Mutating a minibinder against a DUF2442 domain-containing protein

The target is a DUF2442 domain-containing protein from Spirochaetales.

Target sequence: MNFSKENAKAKSVWFDDYNMWISLIDGRQLSVPKSYFPSFENASQSDLQNYELSGNGIGIHWDSLDEDLYVPNLLMQDTSVSDEKKRA

Starting binder sequence: QSIAERIREFFRALLKREVRRALERIKRGEIKDKEEQIRTVKRREDEWHERIKRNFPPENPELLIRIFLEEREEQAKKILRAV

The predicted pose of the binder on its target:
């Protein structure tokens, strides 16, 4: 299965205490810590759940939080590592 | 559907929020000058540049900025027509 930018489209988004979870249309799930996004840290669950998708899920938008995410970039963040930050 | 078209759709969604907010403020009488609302949307340009850098790796930032500015001009025309 390939995580190319063409396949990195969100179907749904939800939050637990520590993570944002994104279901992709290709059947996989992505988790991202909420601490990566200051806009999410103090947001209510109502605001966090009030999102809109664009481009068939290529973008996720929170009007009330003024936050916008480009889903292919979230996958690239997992592969962007400086030499000083490489880990197992 | 090309990657440029998908990026344009992403920017269109971003800008629709700012346009909708501007039109709502005009309708509520908070800002009575349509040109002031357009300037308000354009004044957030520094914020959009930072969001563009965060959301798109810098493979071709000049192209991404050009697409954003084109979409912003199209959305500004819609404000002028709607009000």
């Amino acid at each position: 299965m390939n995580f190319s930018k063409e396949n990195a489209k969100a179907k749904s988004v939800w939050f637990d205490d520590y993570n944002m979870w994104i279901s992709l249309i290709d059947g996989r799930q992505l988790s991202v810590p909420k601490s990566y996004f200051p806009s999410f840290e103090n947001a209510s669950q109502s605001d966090l759940q009030n999102y809109e998708l664009s481009g068939n899920g290529i973008g996720i938008h929170w009007d009330s939080l003024d936050e916008d995410l480009y889903v292919p970039n979230l996958l690239m963040q997992d592969t962007s590592v400086s030499d000083e930050k490489k880990r197992a | 559907q090309s990657i440029a078209e998908r990026i344009r759709e992403f920017f269109r969604a971003l800008l629709k929020r700012e346009v909708r907010r501007a039109l709502e403020r005009i309708k509520r009488g908070e800002i009575k000058d349509k040109e002031e609302q357009i300037r308000t949307v354009k004044r957030r340009e520094d914020e959009w540049h930072e969001r563009i850098k965060r959301n798109f790796p810098p493979e071709n930032p000049e192209l991404l900025i050009r697409i954003f500015l084109e979409e912003r001009e199209e959305q500004a025309k819609k404000i002028l027509r709607a009000v």

The structures and binding effects described here, however plausible, are computed predictions and not measurements.

Round 1 changes Arg51 to Asp in the binder's second helix, which presumably leaves binding on par with the starting design, our baseline. The arginine forms salt bridges with the target's Asp66 and Asp68 and a hydrogen bond to the Asp66 backbone. The variant cannot be placed reliably on the target, so contacts do not explain why reversing the charge is tolerated. Arg51 stays.

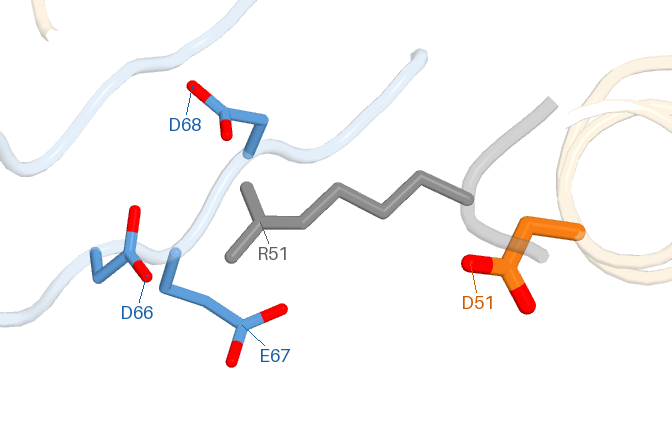
Arg51 to Asp beside target Asp66, Glu67 and Asp68, with the old side chain gray, the new one orange and target residues blue. Dashes in these pictures mark polar contacts in a single prediction; a bond that most other predictions lack is treated as absent in the text.

Round 2 changes the binder's Arg51 to Glu, and this variant is predicted to lose affinity. Its placement is again uncertain. Since aspartate is tolerated, negative charge alone cannot be the reason; perhaps the longer glutamate brings that charge closer to the target's Asp66 and Asp68. The baseline is unchanged.

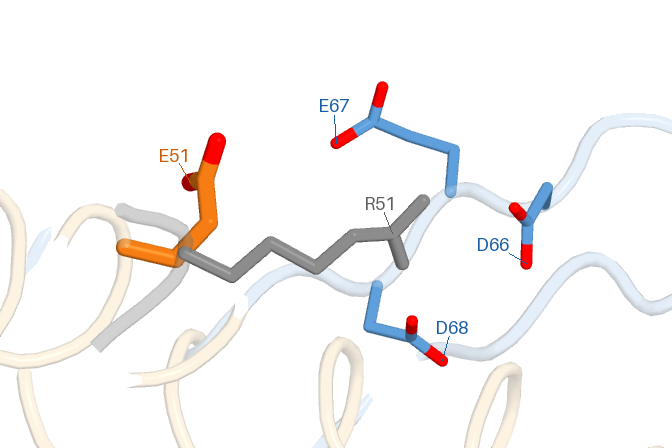
Arg51 to Glu, laid onto the earlier design's pose, near target Asp66, Glu67 and Asp68.

Round 3 changes Trp48 to Lys in the binder's second helix, which would seem to leave predicted affinity far higher. The tryptophan only grazes target Asp68, whereas the lysine forms a salt bridge with target Asp66. A flexible, positive side chain plausibly suits this acidic strand better than a bulky ring. Elsewhere, binder Lys16 pairs with target Glu52, and binder Phe56 moves from target Tyr70 to Tyr36. This variant becomes the baseline.

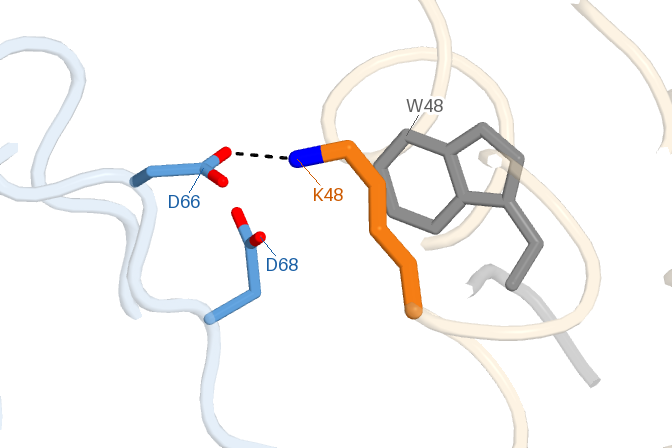
Trp48 to Lys, with target Asp66 and Asp68.

Round 4 changes Pro58 to Val in the loop after the binder's second helix, and the variant probably binds about as well as the baseline. The proline brushes the target's Asn73 and Met76, while the valine makes no lasting contact, suggesting that those light touches contribute little. Pro58 is retained.

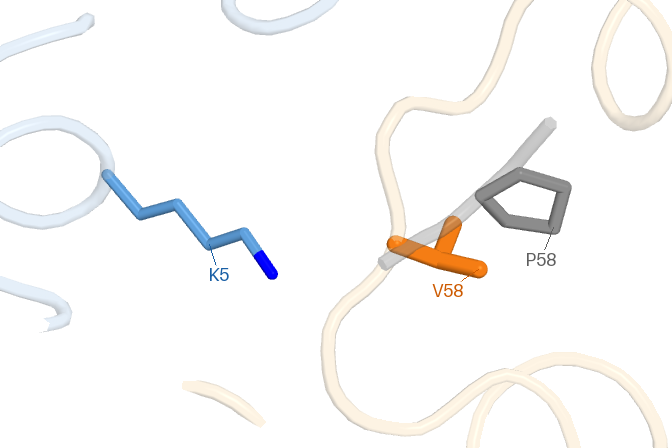
Pro58 to Val, with the old binder laid onto the new pose and target Lys5 drawn.

Round 5 changes Leu64 to Phe in the binder's third helix. Carrying it, the binder is expected to attach more firmly. Both side chains rest against target Tyr70, but an aromatic ring may offer the tyrosine a broader surface. Binder Phe10 also gains contact with target Asp68 and leaves Ile58, while the bridge from binder Lys16 to target Glu52 disappears. Phe64 is carried forward.

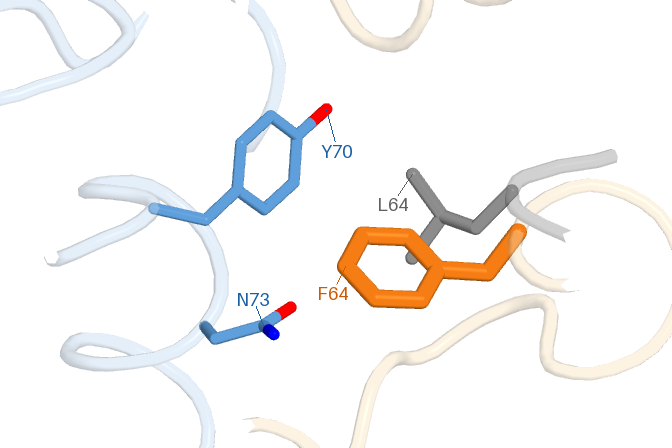
Leu64 to Phe, with target Tyr70 and Asn73.

Round 6 changes Phe10 to Gln and Leu14 to Val in the binder's first helix. If both are made, predicted binding is far poorer. In the baseline, Phe10 lies across the target's Gly59, His61, Asp68, Leu69 and Tyr70, and Leu14 meets Asp68. The variant has no dependable bound arrangement. A polar amide and a shorter aliphatic chain probably cover this surface poorly, though this round cannot divide the loss between them. Neither is kept.

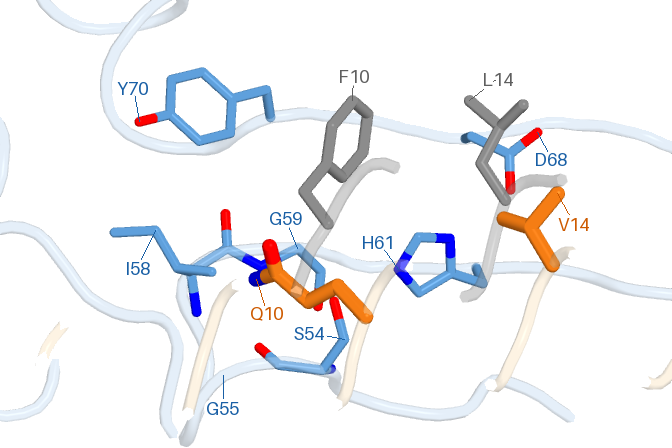
Phe10 to Gln and Leu14 to Val, laid onto the earlier design's pose, near target Gly59, His61, Asp68 and Tyr70.

Round 7 changes Glu9 to Asn in the binder's first helix and Pro57 to Met in its loop, presumably leaving binding level with the baseline. Asn9 keeps the contact with target Gly55 and adds a hydrogen bond to its backbone. Met57 exchanges glancing contacts with target Asn73, Met76 and Gln77 for one with Lys5. The binder also shifts, and its Ile7 leaves target Tyr70, so gains and losses may cancel. The baseline stands.

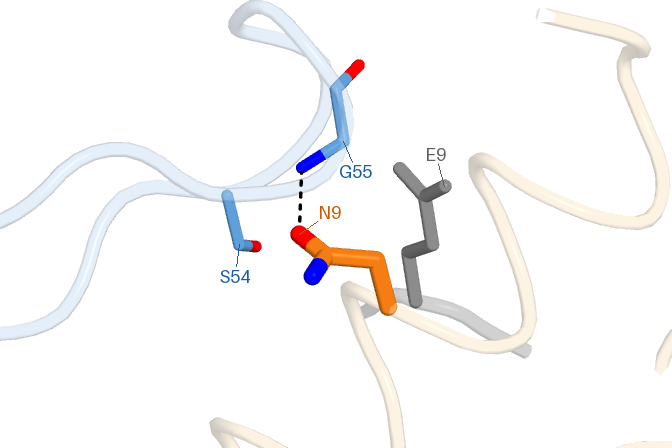
Glu9 to Asn, with target Ser54 and Gly55.

Round 8 changes Arg20 to Tyr in the binder's first helix, and the variant is expected to lose affinity. The arginine forms a salt bridge with target Asp63, while the tyrosine finds no stable partner. A neutral ring cannot replace a charge pair, which is the likely cost. Arg20 stays.

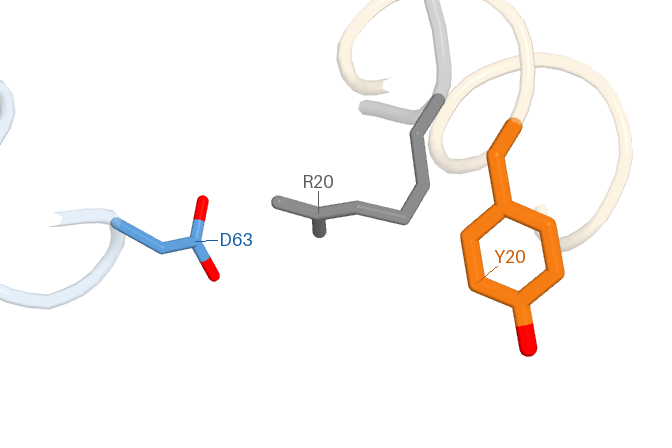
Arg20 to Tyr, with target Asp63.

Round 9 changes the neighboring Arg21 to Val, which appears to leave computed affinity lower. The binder's arginine donates a hydrogen bond to the backbone of target Asp63, and the short valine makes no sustained contact. Valine also branches close to the backbone, which helices tend to disfavor, so both reach and helix stability may suffer. The mutation is dropped.

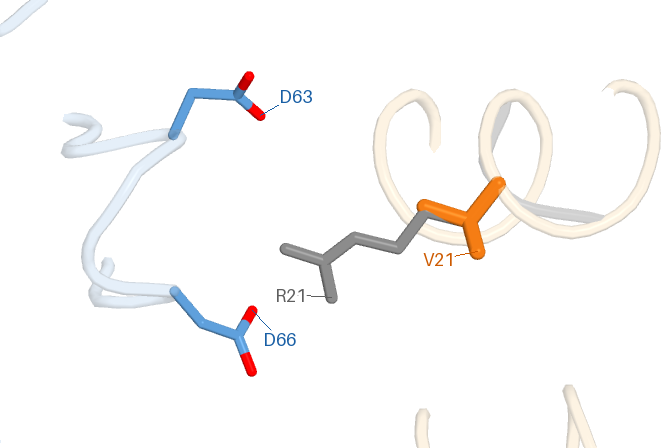
Arg21 to Val, with target Asp63 and Asp66.

Round 10 changes the binder's Phe10 to Asn. Relative to the baseline, it probably binds far worse. The ring spans the target strands carrying Gly59, His61 and Asp68 through Tyr70, and with asparagine there is no trustworthy placement. This single mutation isolates position 10, and suggests that a small polar group cannot stand in for a broad nonpolar face. Phe10 stays.

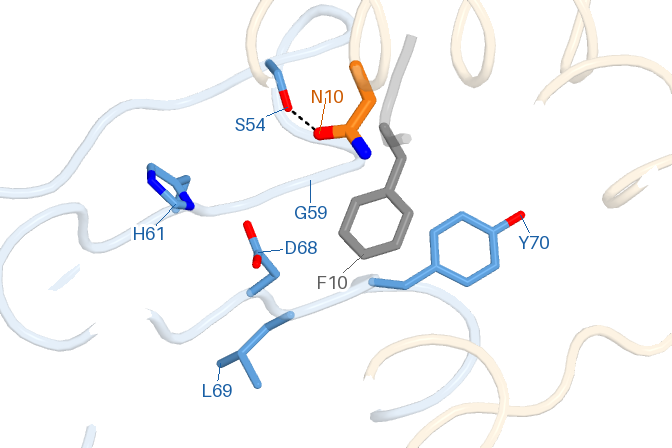
Phe10 to Asn, with target Gly59, His61, Asp68, Leu69 and Tyr70.

Round 11 changes Pro58 to Tyr in the binder's loop. With it, the binder is predicted to attach less firmly. The tyrosine settles against target Asn73, which the proline only skims, so lost contact is not the explanation. Because valine is tolerated here, the bulk of the ring is a likelier problem than the absence of proline. The baseline is unchanged.

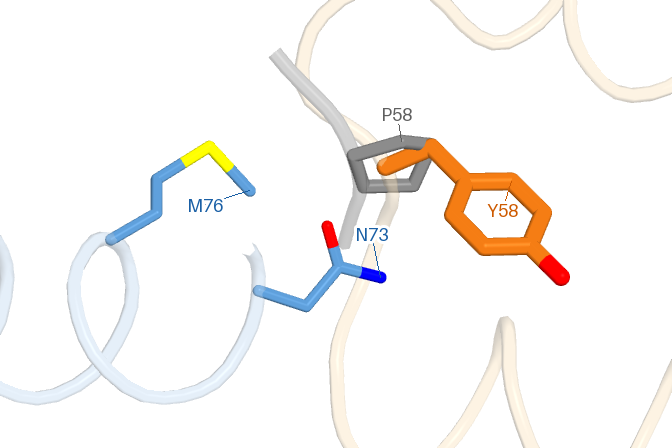
Pro58 to Tyr, with target Asn73 and Met76.

Round 12 changes Ile3 to Glu in the binder's first helix and Glu45 to Ser in its second. With both made, binding is likely to be better. Neither old residue holds a steady contact, nor does Ser45, but Glu3 forms a salt bridge with target Lys5. The binder's Arg21, Arg44 and Lys48 gain bridges to target Asp63, Asp66 and Asp68, respectively, while its Arg17 loses one to Asp66. Removing Glu45 may free nearby positive side chains, but neither mutation can be credited alone. Both enter the baseline.

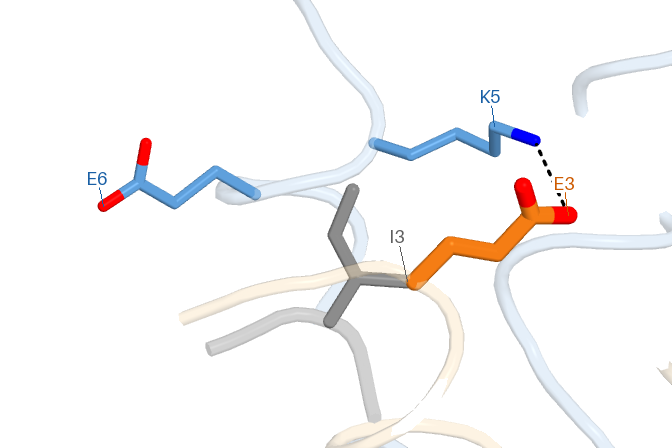
Ile3 to Glu, with target Lys5 and Glu6.

Round 13 changes Ile52 to Tyr in the binder's second helix, which presumably makes it far inferior to the baseline in binding. The isoleucine only grazes target Asp68 and Asn73. The tyrosine presses against Leu69, Tyr70 and Asn73 and hydrogen bonds to the Tyr70 backbone. Meanwhile binder Phe10 loses target Gly59, and binder Phe56 loses target Leu69. The larger ring may be winning its contacts by displacing more valuable ones. Ile52 stays.

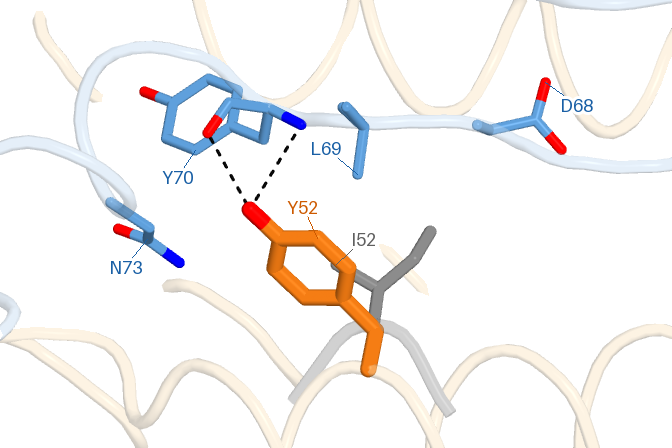
Ile52 to Tyr, with target Asp68, Leu69, Tyr70 and Asn73.

Round 14 changes the binder's Arg51 to Tyr, and the variant is predicted to keep roughly the baseline's affinity. By now the arginine pairs with target Glu67 and hydrogen bonds to the Asp66 backbone. The tyrosine merely brushes target Tyr36, Phe37, Pro38 and Glu67, while binder Arg17 regains its bridge to Asp66. As in round 1, the arginine looks less important than its contacts suggest. The mutation is not adopted.

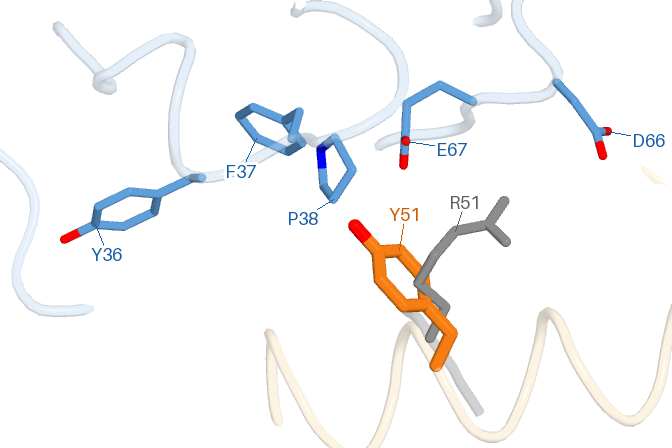
Arg51 to Tyr, with target Tyr36, Phe37, Pro38, Asp66 and Glu67.

Round 15 changes Gln37 to Gly in the binder's second helix, which would seem to leave modelled affinity higher. Neither residue makes lasting contact with the target, and binder Phe10 loses its contacts with target His61 and Asp68. The contacts do not explain the gain, and glycine usually destabilizes a helix, so this is no general rule. Gly37 joins the baseline.

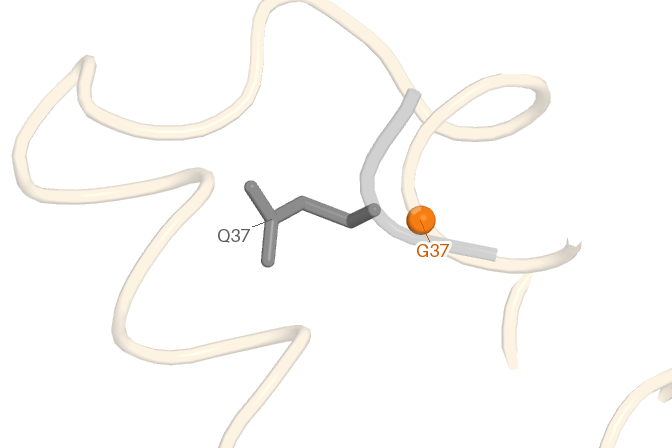
Gln37 to Gly, with no target residue close enough to draw.

Round 16 changes the binder's Phe10 to Ile, and the variant probably binds far worse than the baseline. Isoleucine still meets target Leu69 and Tyr70 but no longer reaches Gly59. Being hydrophobic is apparently not enough: glycine has no side chain, and a flat ring may lie over the exposed backbone as a branched chain cannot. Phe10 is retained.

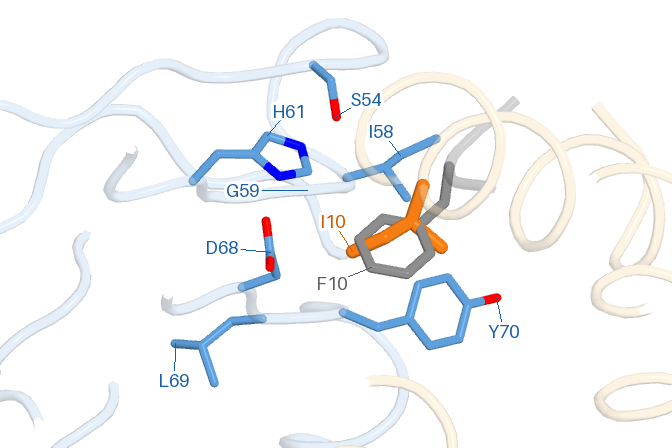
Phe10 to Ile, with target residues including Gly59, Leu69 and Tyr70.

Round 17 changes Ile7 to Leu and Arg17 to Leu in the first helix. Carrying both, the binder is expected to attach less firmly. Position 7 rests on target Tyr70 either way. Leu17 still touches target His61, but lacks the arginine's hydrogen bond to it and its salt bridge with Asp68. Those polar losses could explain the decline, although neither mutation is tested alone. Both are dropped.

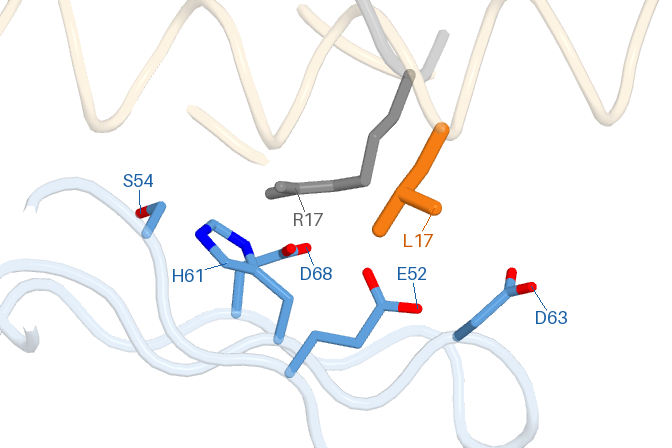
Arg17 to Leu, with target residues including His61, Asp63 and Asp68.

Round 18 changes Glu18 to Arg in the binder's first helix. If it is made, binding is likely to be poorer. The glutamate sits near the like charge of target Asp66, and the arginine turns that into a salt bridge, so the local contact does not explain the result. However, binder Arg17 loses its hydrogen bond and packing with target His61. Another arginine may unsettle a neighbor that is already well placed. Glu18 stays.

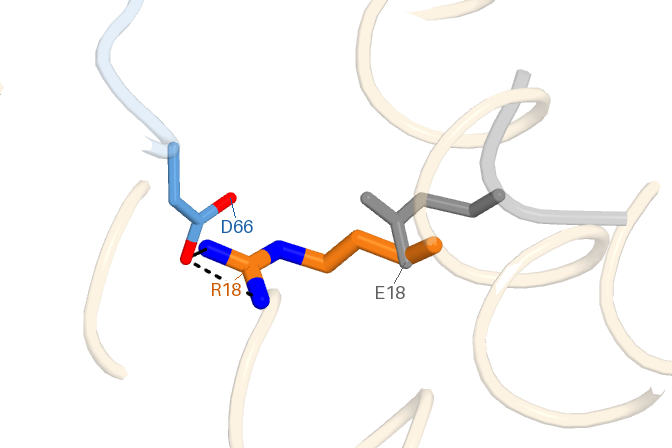
Glu18 to Arg, with target Asp66.

The best design overall is the baseline set in round 15, carrying Ile3 to Glu, Gln37 to Gly, Glu45 to Ser, Trp48 to Lys and Leu64 to Phe. It is predicted to bind far better than the start, and its interface is modelled with confidence.

Final binder sequence: QSEAERIREFFRALLKREVRRALERIKRGEIKDKEEGIRTVKRRSDEKHERIKRNFPPENPELFIRIFLEEREEQAKKILRAV

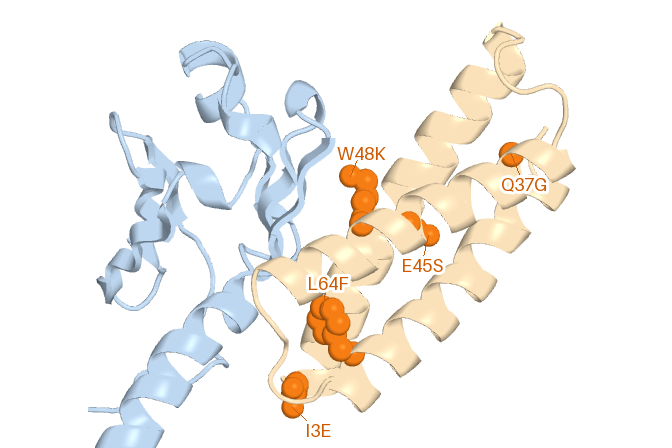
The whole final complex, with the target pale blue, the binder pale orange and side chains that differ from the start as orange spheres.

Against this target, the predictions favor aromatic packing next to positive charge. Binder position 10 wants phenylalanine, lying over target Gly59, Leu69 and Tyr70, and position 64 does better with phenylalanine than leucine against Tyr70. Binder Phe56, never varied, fits among target Val32, Tyr36, Phe37, Leu69, Asn73 and Leu74.

The target's Asp63, Asp66 and Asp68 favor long, positive binder side chains: lysine at 48, arginine at 20 and 21, and probably arginine at 17. Position 51 is more forgiving, accepting aspartate or tyrosine but not glutamate. The binder's Glu3 and Ser45 are favored as a pair, and its Gly37 for reasons the contacts do not reveal.

The predictions argue against smaller or polar residues at binder position 10, tyrosine at 52 or 58, and an extra arginine at 18. Those last three mutations each add a contact yet lower predicted binding, so any new contact should be weighed against what it may disturb.